# A nanobody against iron(II) transport protein A

A tryptophan on a β-strand, its broad indole ring within a binder's reach, is the landmark of this site on bacterial iron(II) transport protein A. The structures and binding outcomes described here come from a model's predictions, not from experiments.

Target sequence: MREVLPLDKLDEGEKGKVVDIVGGKGFRMRLVQLGIIPGVEVKIAKSAVLGCPLMVEVNNARIALGRGVASRIWVEKIE

Starting nanobody: DVQLQASGGGSVQAGGSLRLSCVASQNISSFQAMGWYRQVPGSQRERVALIVSLTLLYAGSVEGRFTISRDNAKNSIYLQMNNLKPEDSAVYYCRAYGPSDYWGQGTQVTVSS

A model of the two together, with the target as the first chain:
Amino acid sequence: MREVLPLDKLDEGEKGKVVDIVGGKGFRMRLVQLGIIPGVEVKIAKSAVLGCPLMVEVNNARIALGRGVASRIWVEKIE
Amino acid sequence: DVQLQASGGGSVQAGGSLRLSCVASQNISSFQAMGWYRQVPGSQRERVALIVSLTLLYAGSVEGRFTISRDNAKNSIYLQMNNLKPEDSAVYYCRAYGPSDYWGQGTQVTVSS
Repeated sequence: MREVLPLDKLDEGEKGKVVDIVGGKGFRMRLVQLGIIPGVEVKIAKSAVLGCPLMVEVNNARIALGRGVASRIWVEKIE
Repeated sequence: DVQLQASGGGSVQAGGSLRLSCVASQNISSFQAMGWYRQVPGSQRERVALIVSLTLLYAGSVEGRFTISRDNAKNSIYLQMNNLKPEDSAVYYCRAYGPSDYWGQGTQVTVSS
């Protein structure tokens, strides 16, 4: 059974497919503008450490996400 | 400290229905996700149904037969289980996430053929 969890709980190199985003309309729209929408694959390129942002790959682009933002993006782990 | 109390399990013949309830000790609108998982002895706990924000997720084996719902006024989630099959027999656990991960006590569901 595939695990469903917040994006910030994935380890470096792991991938997930976005299930939903927990937040208000403005928060969700900002993520949509970054290409983060349900069904999109996201890969952890670099884990957040010591207040550094989490680096993720979405649609062949690297995006920096704060851990608080990433914790509201729920994904189904794929590998 | 969040407490989740699951209930509604029992024995039923195949084709029957059961409704599980899970009551939280605090306002469930504060959780990011809530849902139902099940486990048979010797296997890993598996997702049955999950609410994440506005999205409802079901395991393929239960889709069309089970319905998860939430009642914020009663701090509860429910699992309506229809057309039960022997393979649905398991201990069912309620889960709530946000910011910590909480699990309720299990409630046994037994479906006889």

Residues are numbered sequentially along each chain, without an antibody numbering scheme.

The tryptophan is the target's Trp74. At the start, the nanobody surrounds it with Gln32 and Ala33 from CDR1, Val52 from CDR2 and Tyr97 from CDR3. CDR2 also lies against the target's Val4, Val19 and Asp20, while framework residue Arg47 reaches the target's N-terminus.

Every mutation is in the nanobody. Each step starts from the current lead, the best design so far, and its mutations are kept only if the variant ranks better.

## The CDR3 and CDR2 loops

Step 1 puts arginine in place of Ser100, and the variant ranks about level with the starting design. Neither side chain at this CDR3 position makes lasting contact with the target, so the new charge has no evident partner. Arg47 picks up a contact with the target's Val4, but the lead is unchanged.

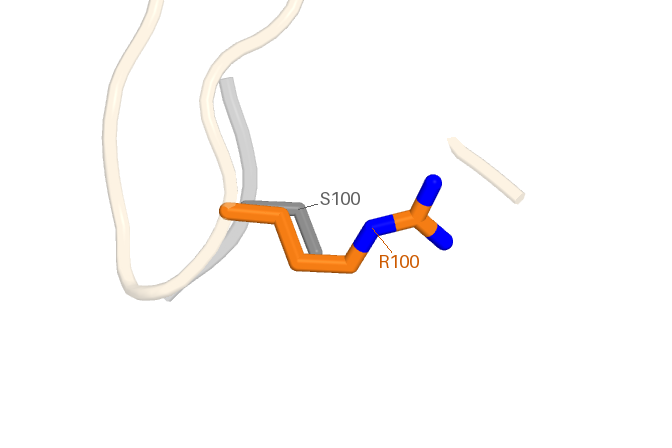
Arginine in place of Ser100, with the old side chain gray and the new one orange; target residues, blue in these close-ups, are too distant to appear here. Dashes in these pictures mark polar contacts in a single prediction; a bond that most other predictions lack is treated as absent in the text.

Step 2 combines glycine in place of Ser53, isoleucine in place of Leu56 and arginine in place of Ser100. Predicted affinity increases, and this becomes the current lead. Ser53 rested against the target's Asp20, whereas glycine only grazes Asp20 and Val22; positions 56 and 100 stay out of contact. Elsewhere, the nanobody's Tyr37 meets the target's Met1, and its Arg95 hydrogen-bonds to the backbone of Val4. Glycine's flexibility may let CDR2 settle differently, but no mutation can be credited individually.

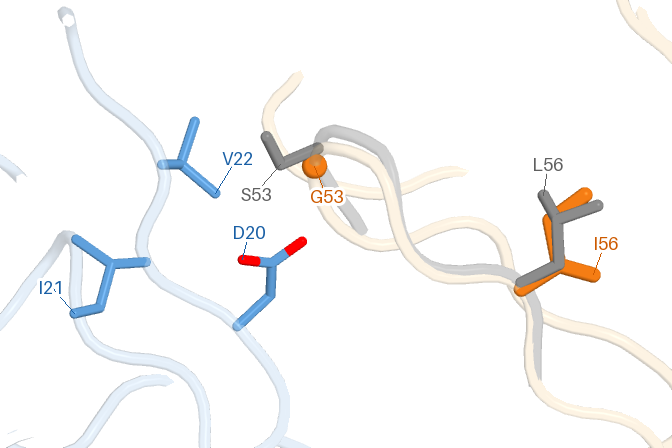
Glycine in place of Ser53 and isoleucine in place of Leu56, near the target's Asp20, Ile21 and Val22.

## Around the target's Trp74 and Pro6

With arginine in place of Tyr97, step 3 leaves predicted affinity essentially unchanged, and the lead stands. Tyrosine lay against the target's Pro6 and Trp74. Arginine gives up Pro6, keeps Trp74 and hydrogen-bonds to the backbone of Val4, as Arg95 loses its own bond there. Other contacts shuffle around Met1 and Val4. Arginine's long, flat-ended side chain seems a fair substitute for a ring beside the indole.

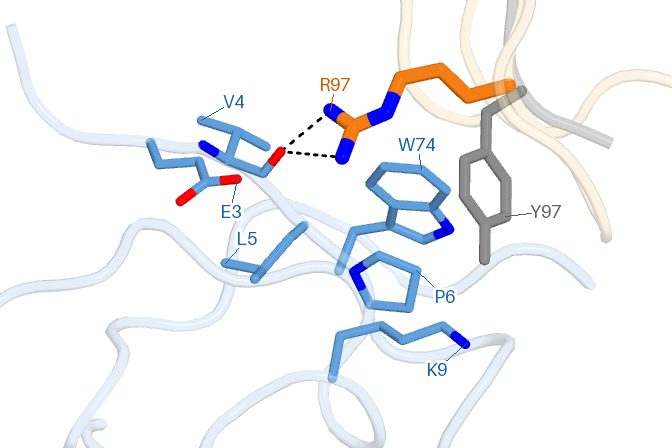
Arginine in place of Tyr97, with target residues including Val4, Pro6 and Trp74.

Step 4 tries phenylalanine in place of Gln32 and glutamate in place of Tyr97, and it ranks far worse. The model cannot place this variant with confidence, so only the old contacts can guide us. Gln32 touched the target's Val22, Arg72 and Trp74 and hydrogen-bonded to Trp74, which a phenylalanine side chain cannot do. Glutamate, meanwhile, brings a charge to the largely nonpolar Pro6 and Trp74. Either could be responsible.

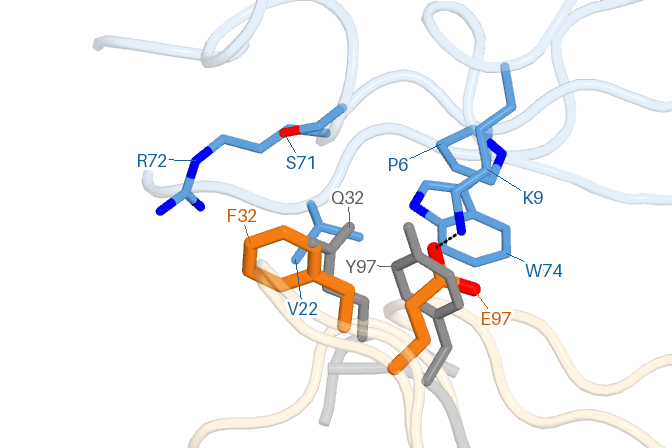
Phenylalanine in place of Gln32 and glutamate in place of Tyr97, near the target's Pro6, Val22, Arg72 and Trp74.

In step 5, leucine in place of Gln32, valine in place of Leu57 and phenylalanine in place of Tyr97 bring a large decrease in predicted affinity. Again no reliable binding arrangement emerges. Phenylalanine preserves the ring at 97, but leucine lacks glutamine's hydrogen-bonding amide, and valine may be too short to reach the target's Val4 and Val19 as Leu57 did. These effects cannot be separated.

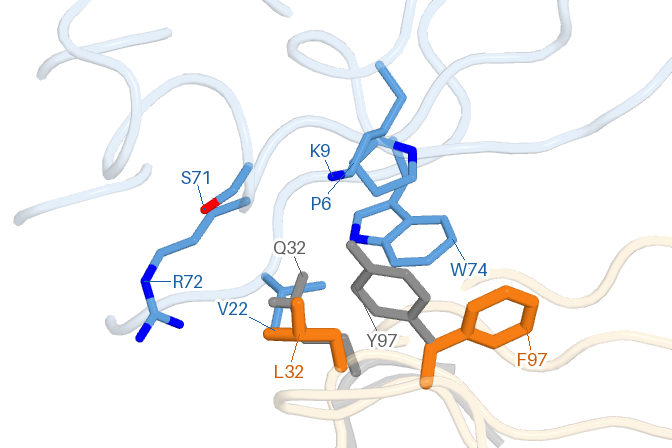
Leucine in place of Gln32 and phenylalanine in place of Tyr97, near the target's Pro6, Val22 and Trp74.

## CDR3 and the side chains facing Trp74

Step 6 introduces glutamate in place of Pro99 and ranks better, so it is carried forward as the current lead. Neither residue holds a contact with the target, leaving the gain unexplained at the interface. Removing proline's backbone constraint might change how CDR3 sits.

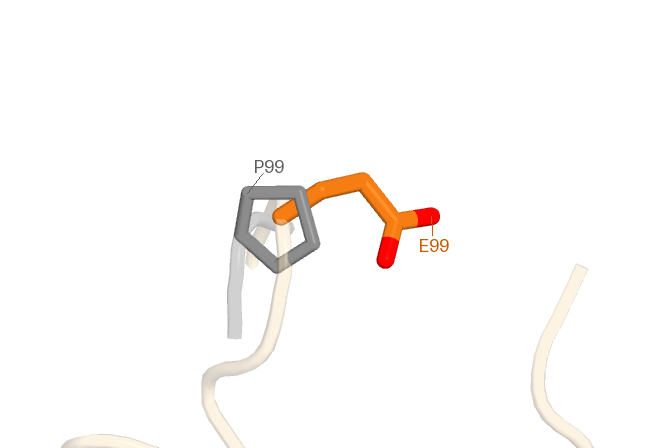
Glutamate in place of Pro99, with no target residue near enough to draw.

Tryptophan in place of Val52, in step 7, makes predicted affinity decrease sharply. Valine sat directly against the target's Trp74, and the variant has no trustworthy pose. A second indole probably needs more room than this spot offers.

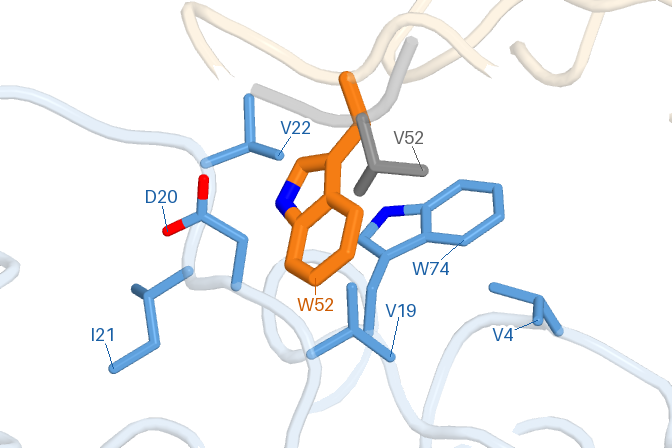
Tryptophan in place of Val52, laid onto the lead's pose among target residues including Val19, Asp20 and Trp74.

Step 8 places proline in place of Ala33 and ranks much worse. Alanine's methyl group touched the target's Trp74; with proline, the model finds no convincing complex. Proline adds bulk, restricts the backbone and removes an amide hydrogen, any of which could disturb a close fit against the ring.

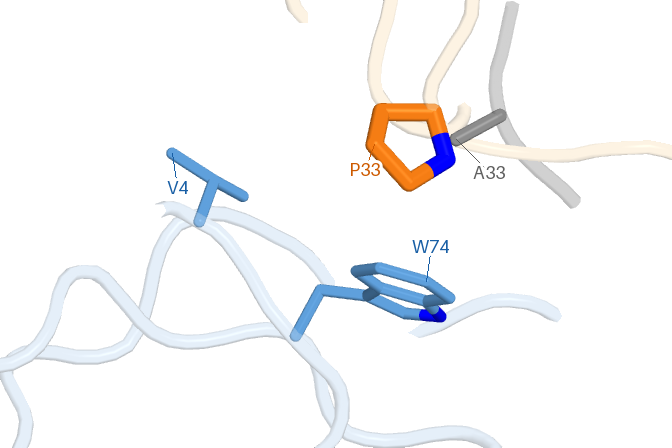
Proline in place of Ala33, beside the target's Val4 and Trp74.

Step 9 pairs isoleucine in place of Val52 with aspartate in place of Ala59, and predicted affinity decreases greatly. Isoleucine still touches the target's Trp74, and position 59 is out of contact before and after, so the contacts do not account for the drop. One extra carbon at 52 may be too much, or the new charge may unsettle CDR2.

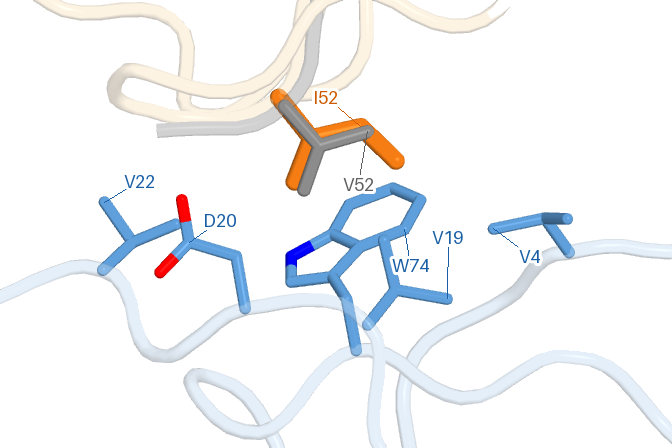
Isoleucine in place of Val52, with target residues including Val19, Val22 and Trp74.

For step 10, serine in place of Arg95 makes little difference to the ranking, and the lead keeps its arginine. Short serine loses the hydrogen bond to the backbone of the target's Val4, and Arg47 also lets go of the backbone of Arg2. These bonds near the target's N-terminus appear dispensable, perhaps because water can replace them.

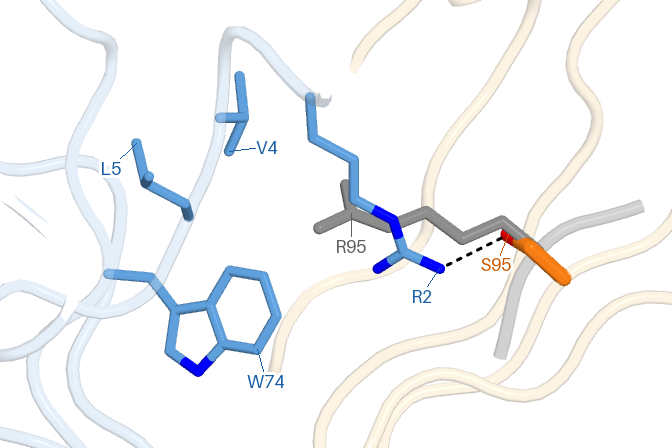
Serine in place of Arg95, near the target's Arg2, Val4, Leu5 and Trp74.

## CDR2 along the target's Asp20

Step 11 brings arginine in place of Leu54 and alanine in place of Gly98. It ranks far better and becomes the current lead. Leu54 engaged the target's Asp20 only through a backbone hydrogen bond. Arginine keeps that bond, adds a salt bridge to Asp20 and leans against the target's Arg28, despite their like charges. Position 98 has no lasting contact either way. The salt bridge is the likeliest explanation, although alanine could contribute by stiffening CDR3.

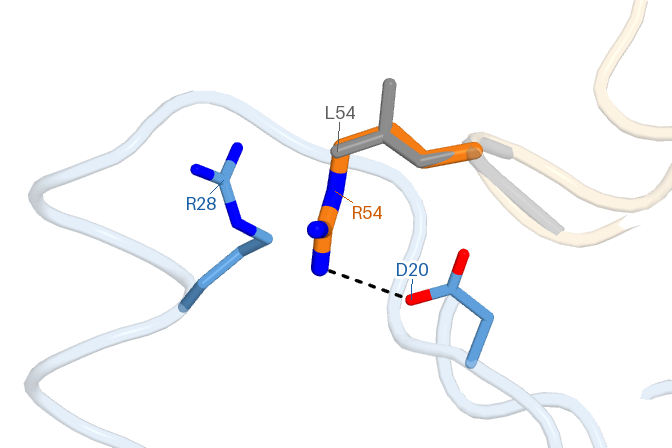
Arginine in place of Leu54, with the target's Asp20 and Arg28.

Step 12 tests threonine in place of Val52, lysine in place of Thr55 and threonine in place of Tyr97, and predicted affinity decreases steeply. Thr55 touched the target's Val19 and Asp20 and hydrogen-bonded to Asp20 through both backbone and side chain. Lysine merely rests against Asp20, without a salt bridge, so a nearby opposite charge does not guarantee pairing. Thr52 keeps Trp74 and gains a hydrogen bond to Asp20, while Thr97 keeps Trp74 but loses Pro6. Arg47's bond to Arg2 also goes. The lost bonds at 55 are a plausible cause among several.

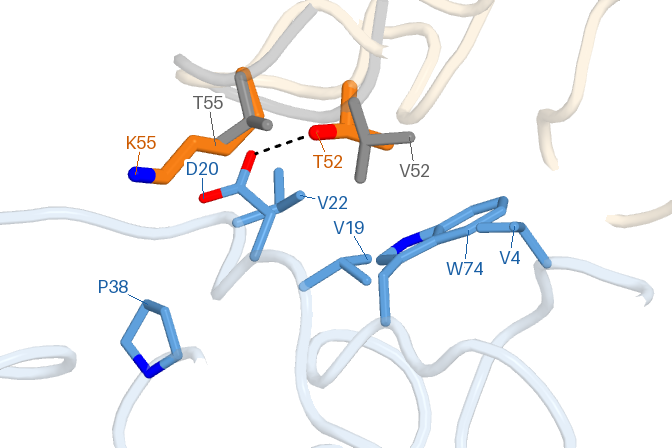
Threonine in place of Val52 and lysine in place of Thr55, near the target's Val19, Asp20 and Trp74.

With valine in place of Ala33, proline in place of Arg54 and histidine in place of Tyr97, step 13 ranks far below the lead. No dependable pose is predicted. Proline can offer the target's Asp20 neither a positive charge nor a backbone amide hydrogen, and valine may crowd Trp74. Histidine retains a ring at 97, but its share cannot be judged from this step.

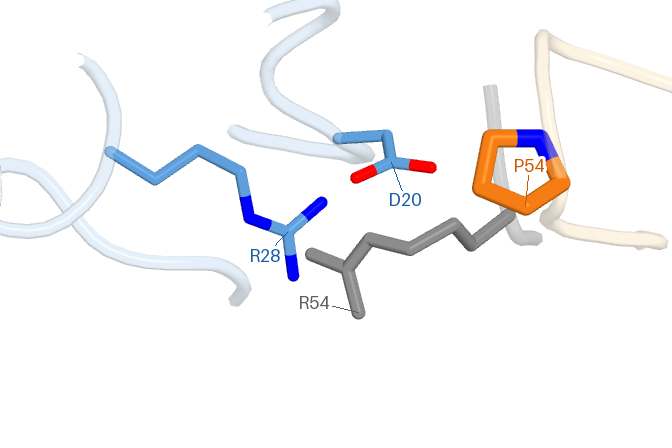
Proline in place of Arg54, beside the target's Asp20 and Arg28.

## The rim of Trp74 and the neighbouring strands

Step 14 uses tyrosine in place of Gln32, glutamate in place of Val52 and tryptophan in place of Arg95. Predicted affinity decreases markedly, and the model cannot settle on a complex. In the current lead, Gln32 hydrogen-bonds to the target's Trp74 and the backbone of Ser71, a geometry tyrosine may not match. Glutamate would put a charge against Trp74 and near acidic Asp20. Losing Arg95's bond was tolerated earlier, though tryptophan's bulk is a separate question.

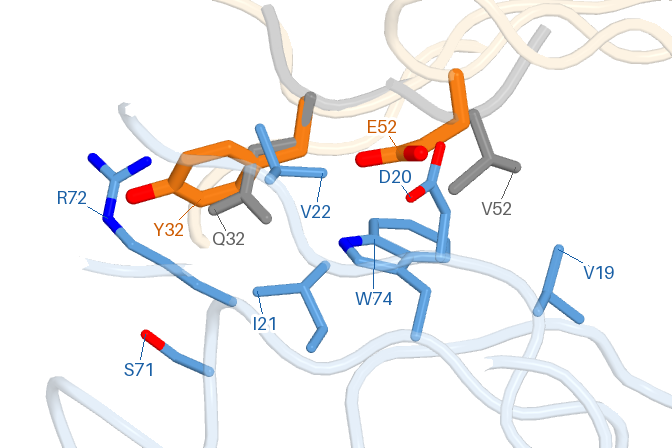
Tyrosine in place of Gln32 and glutamate in place of Val52, laid onto the lead's pose near the target's Asp20, Ser71 and Trp74.

Step 15 has aspartate in place of Gln32, leucine in place of Arg54 and glycine in place of Tyr97, and it ranks much worse. Aspartate keeps the contacts with the target's Val22 and Trp74, trading the Ser71 bond for a salt bridge to Arg72. Leucine retains the backbone bond to Asp20 but loses the salt bridge and the Arg28 contact. Glycine leaves Pro6 and hardly reaches Trp74, while Leu57 loses Val4 and Val52 gains Val19. The new charge pair evidently does not make up for the combined losses.

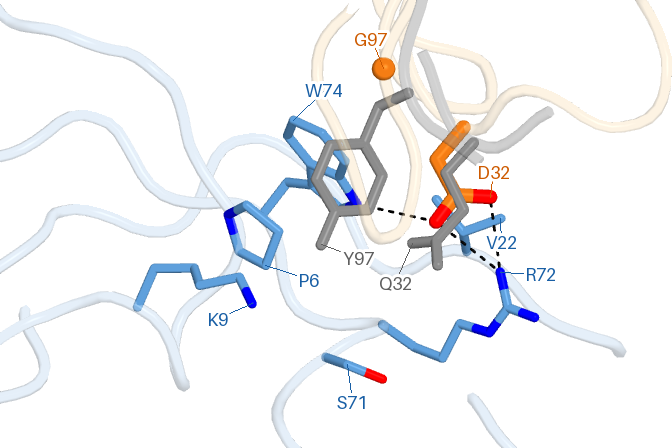
Aspartate in place of Gln32 and glycine in place of Tyr97, near the target's Pro6, Arg72 and Trp74.

Step 16 tries histidine in place of Tyr97 alone, and predicted affinity holds about steady, so tyrosine stays. The smaller ring still covers the target's Pro6 and Trp74, suggesting that tyrosine's hydroxyl is unnecessary. This also points to the mutations at 33 and 54 as the source of the decrease in step 13.

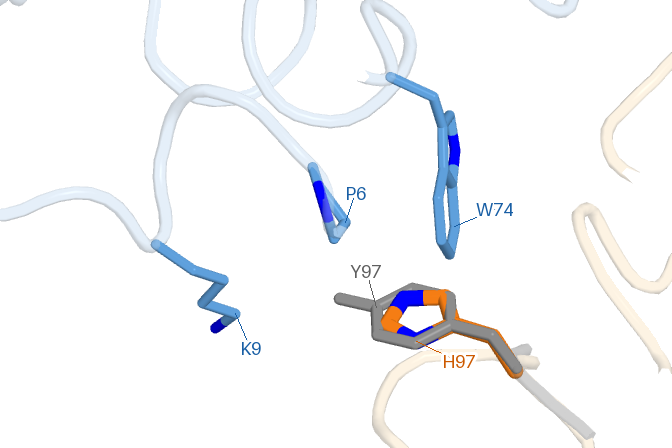
Histidine in place of Tyr97, with the target's Pro6, Lys9 and Trp74.

In step 17, phenylalanine in place of Ala33 and lysine in place of Gly53 rank far worse, with no credible pose. Both put large side chains where tiny residues sat close to the target, alanine against Trp74 and glycine skimming Asp20 and Val22. Crowding at either position is a reasonable guess.

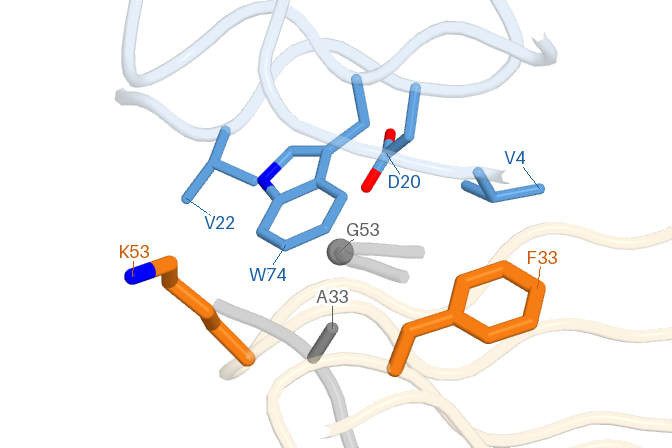
Phenylalanine in place of Ala33 and lysine in place of Gly53, near the target's Asp20, Val22 and Trp74.

Step 18 combines valine in place of Thr55 with arginine in place of Tyr97, and predicted affinity decreases substantially. Valine has nearly threonine's shape and still touches the target's Val19 and Asp20, but the hydrogen bonds to Asp20 disappear. Arginine keeps Trp74, loses Pro6 and now approaches the positively charged Lys9. Since arginine alone was neutral in an earlier lead, suspicion falls on the missing hydroxyl at 55, although repulsion from Lys9 may contribute.

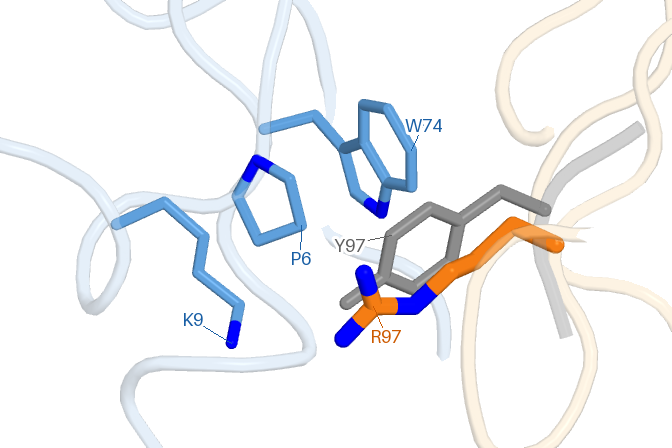
Arginine in place of Tyr97, beside the target's Pro6, Lys9 and Trp74.

## The whole interface

The best design is the lead from step 11. It carries Gly53, Arg54, Ile56, Ala98, Glu99 and Arg100, ranks far better than the starting nanobody and has a confidently predicted interface.

Final nanobody: DVQLQASGGGSVQAGGSLRLSCVASQNISSFQAMGWYRQVPGSQRERVALIVGRTILYAGSVEGRFTISRDNAKNSIYLQMNNLKPEDSAVYYCRAYAERDYWGQGTQVTVSS

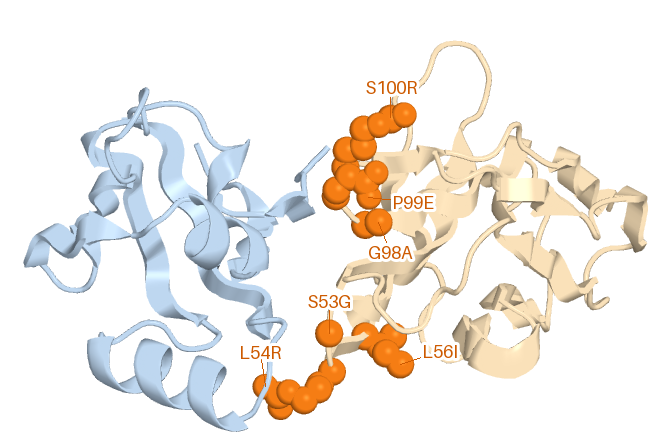
The final complex, with the target pale blue, the nanobody pale orange and side chains that differ from the start as orange spheres.

The predictions favor a close fit around the target's Trp74, with small Ala33 and Val52 against the ring and Gln32 hydrogen-bonding to it. Every variant altering these positions ranks far worse, though only proline at 33 and tryptophan at 52 are tested alone. Position 97 is more forgiving, accepting tyrosine, histidine or, in an earlier lead, arginine.

At the target's Asp20, they favor a positive side chain and an intact backbone hydrogen bond at 54, a small hydroxyl-bearing residue at 55 and little bulk at 53, all inferred from combined mutations. Nonpolar Leu50 and Leu57 cover the target's Val4, with Leu57 also reaching Val19. Arg95's bond seems optional, while glutamate is preferred to proline at 99 without any direct contact.

The changes to avoid, as far as these predictions go, are those that crowd Trp74, put proline at 33 or strip away the hydrogen bonds to Asp20.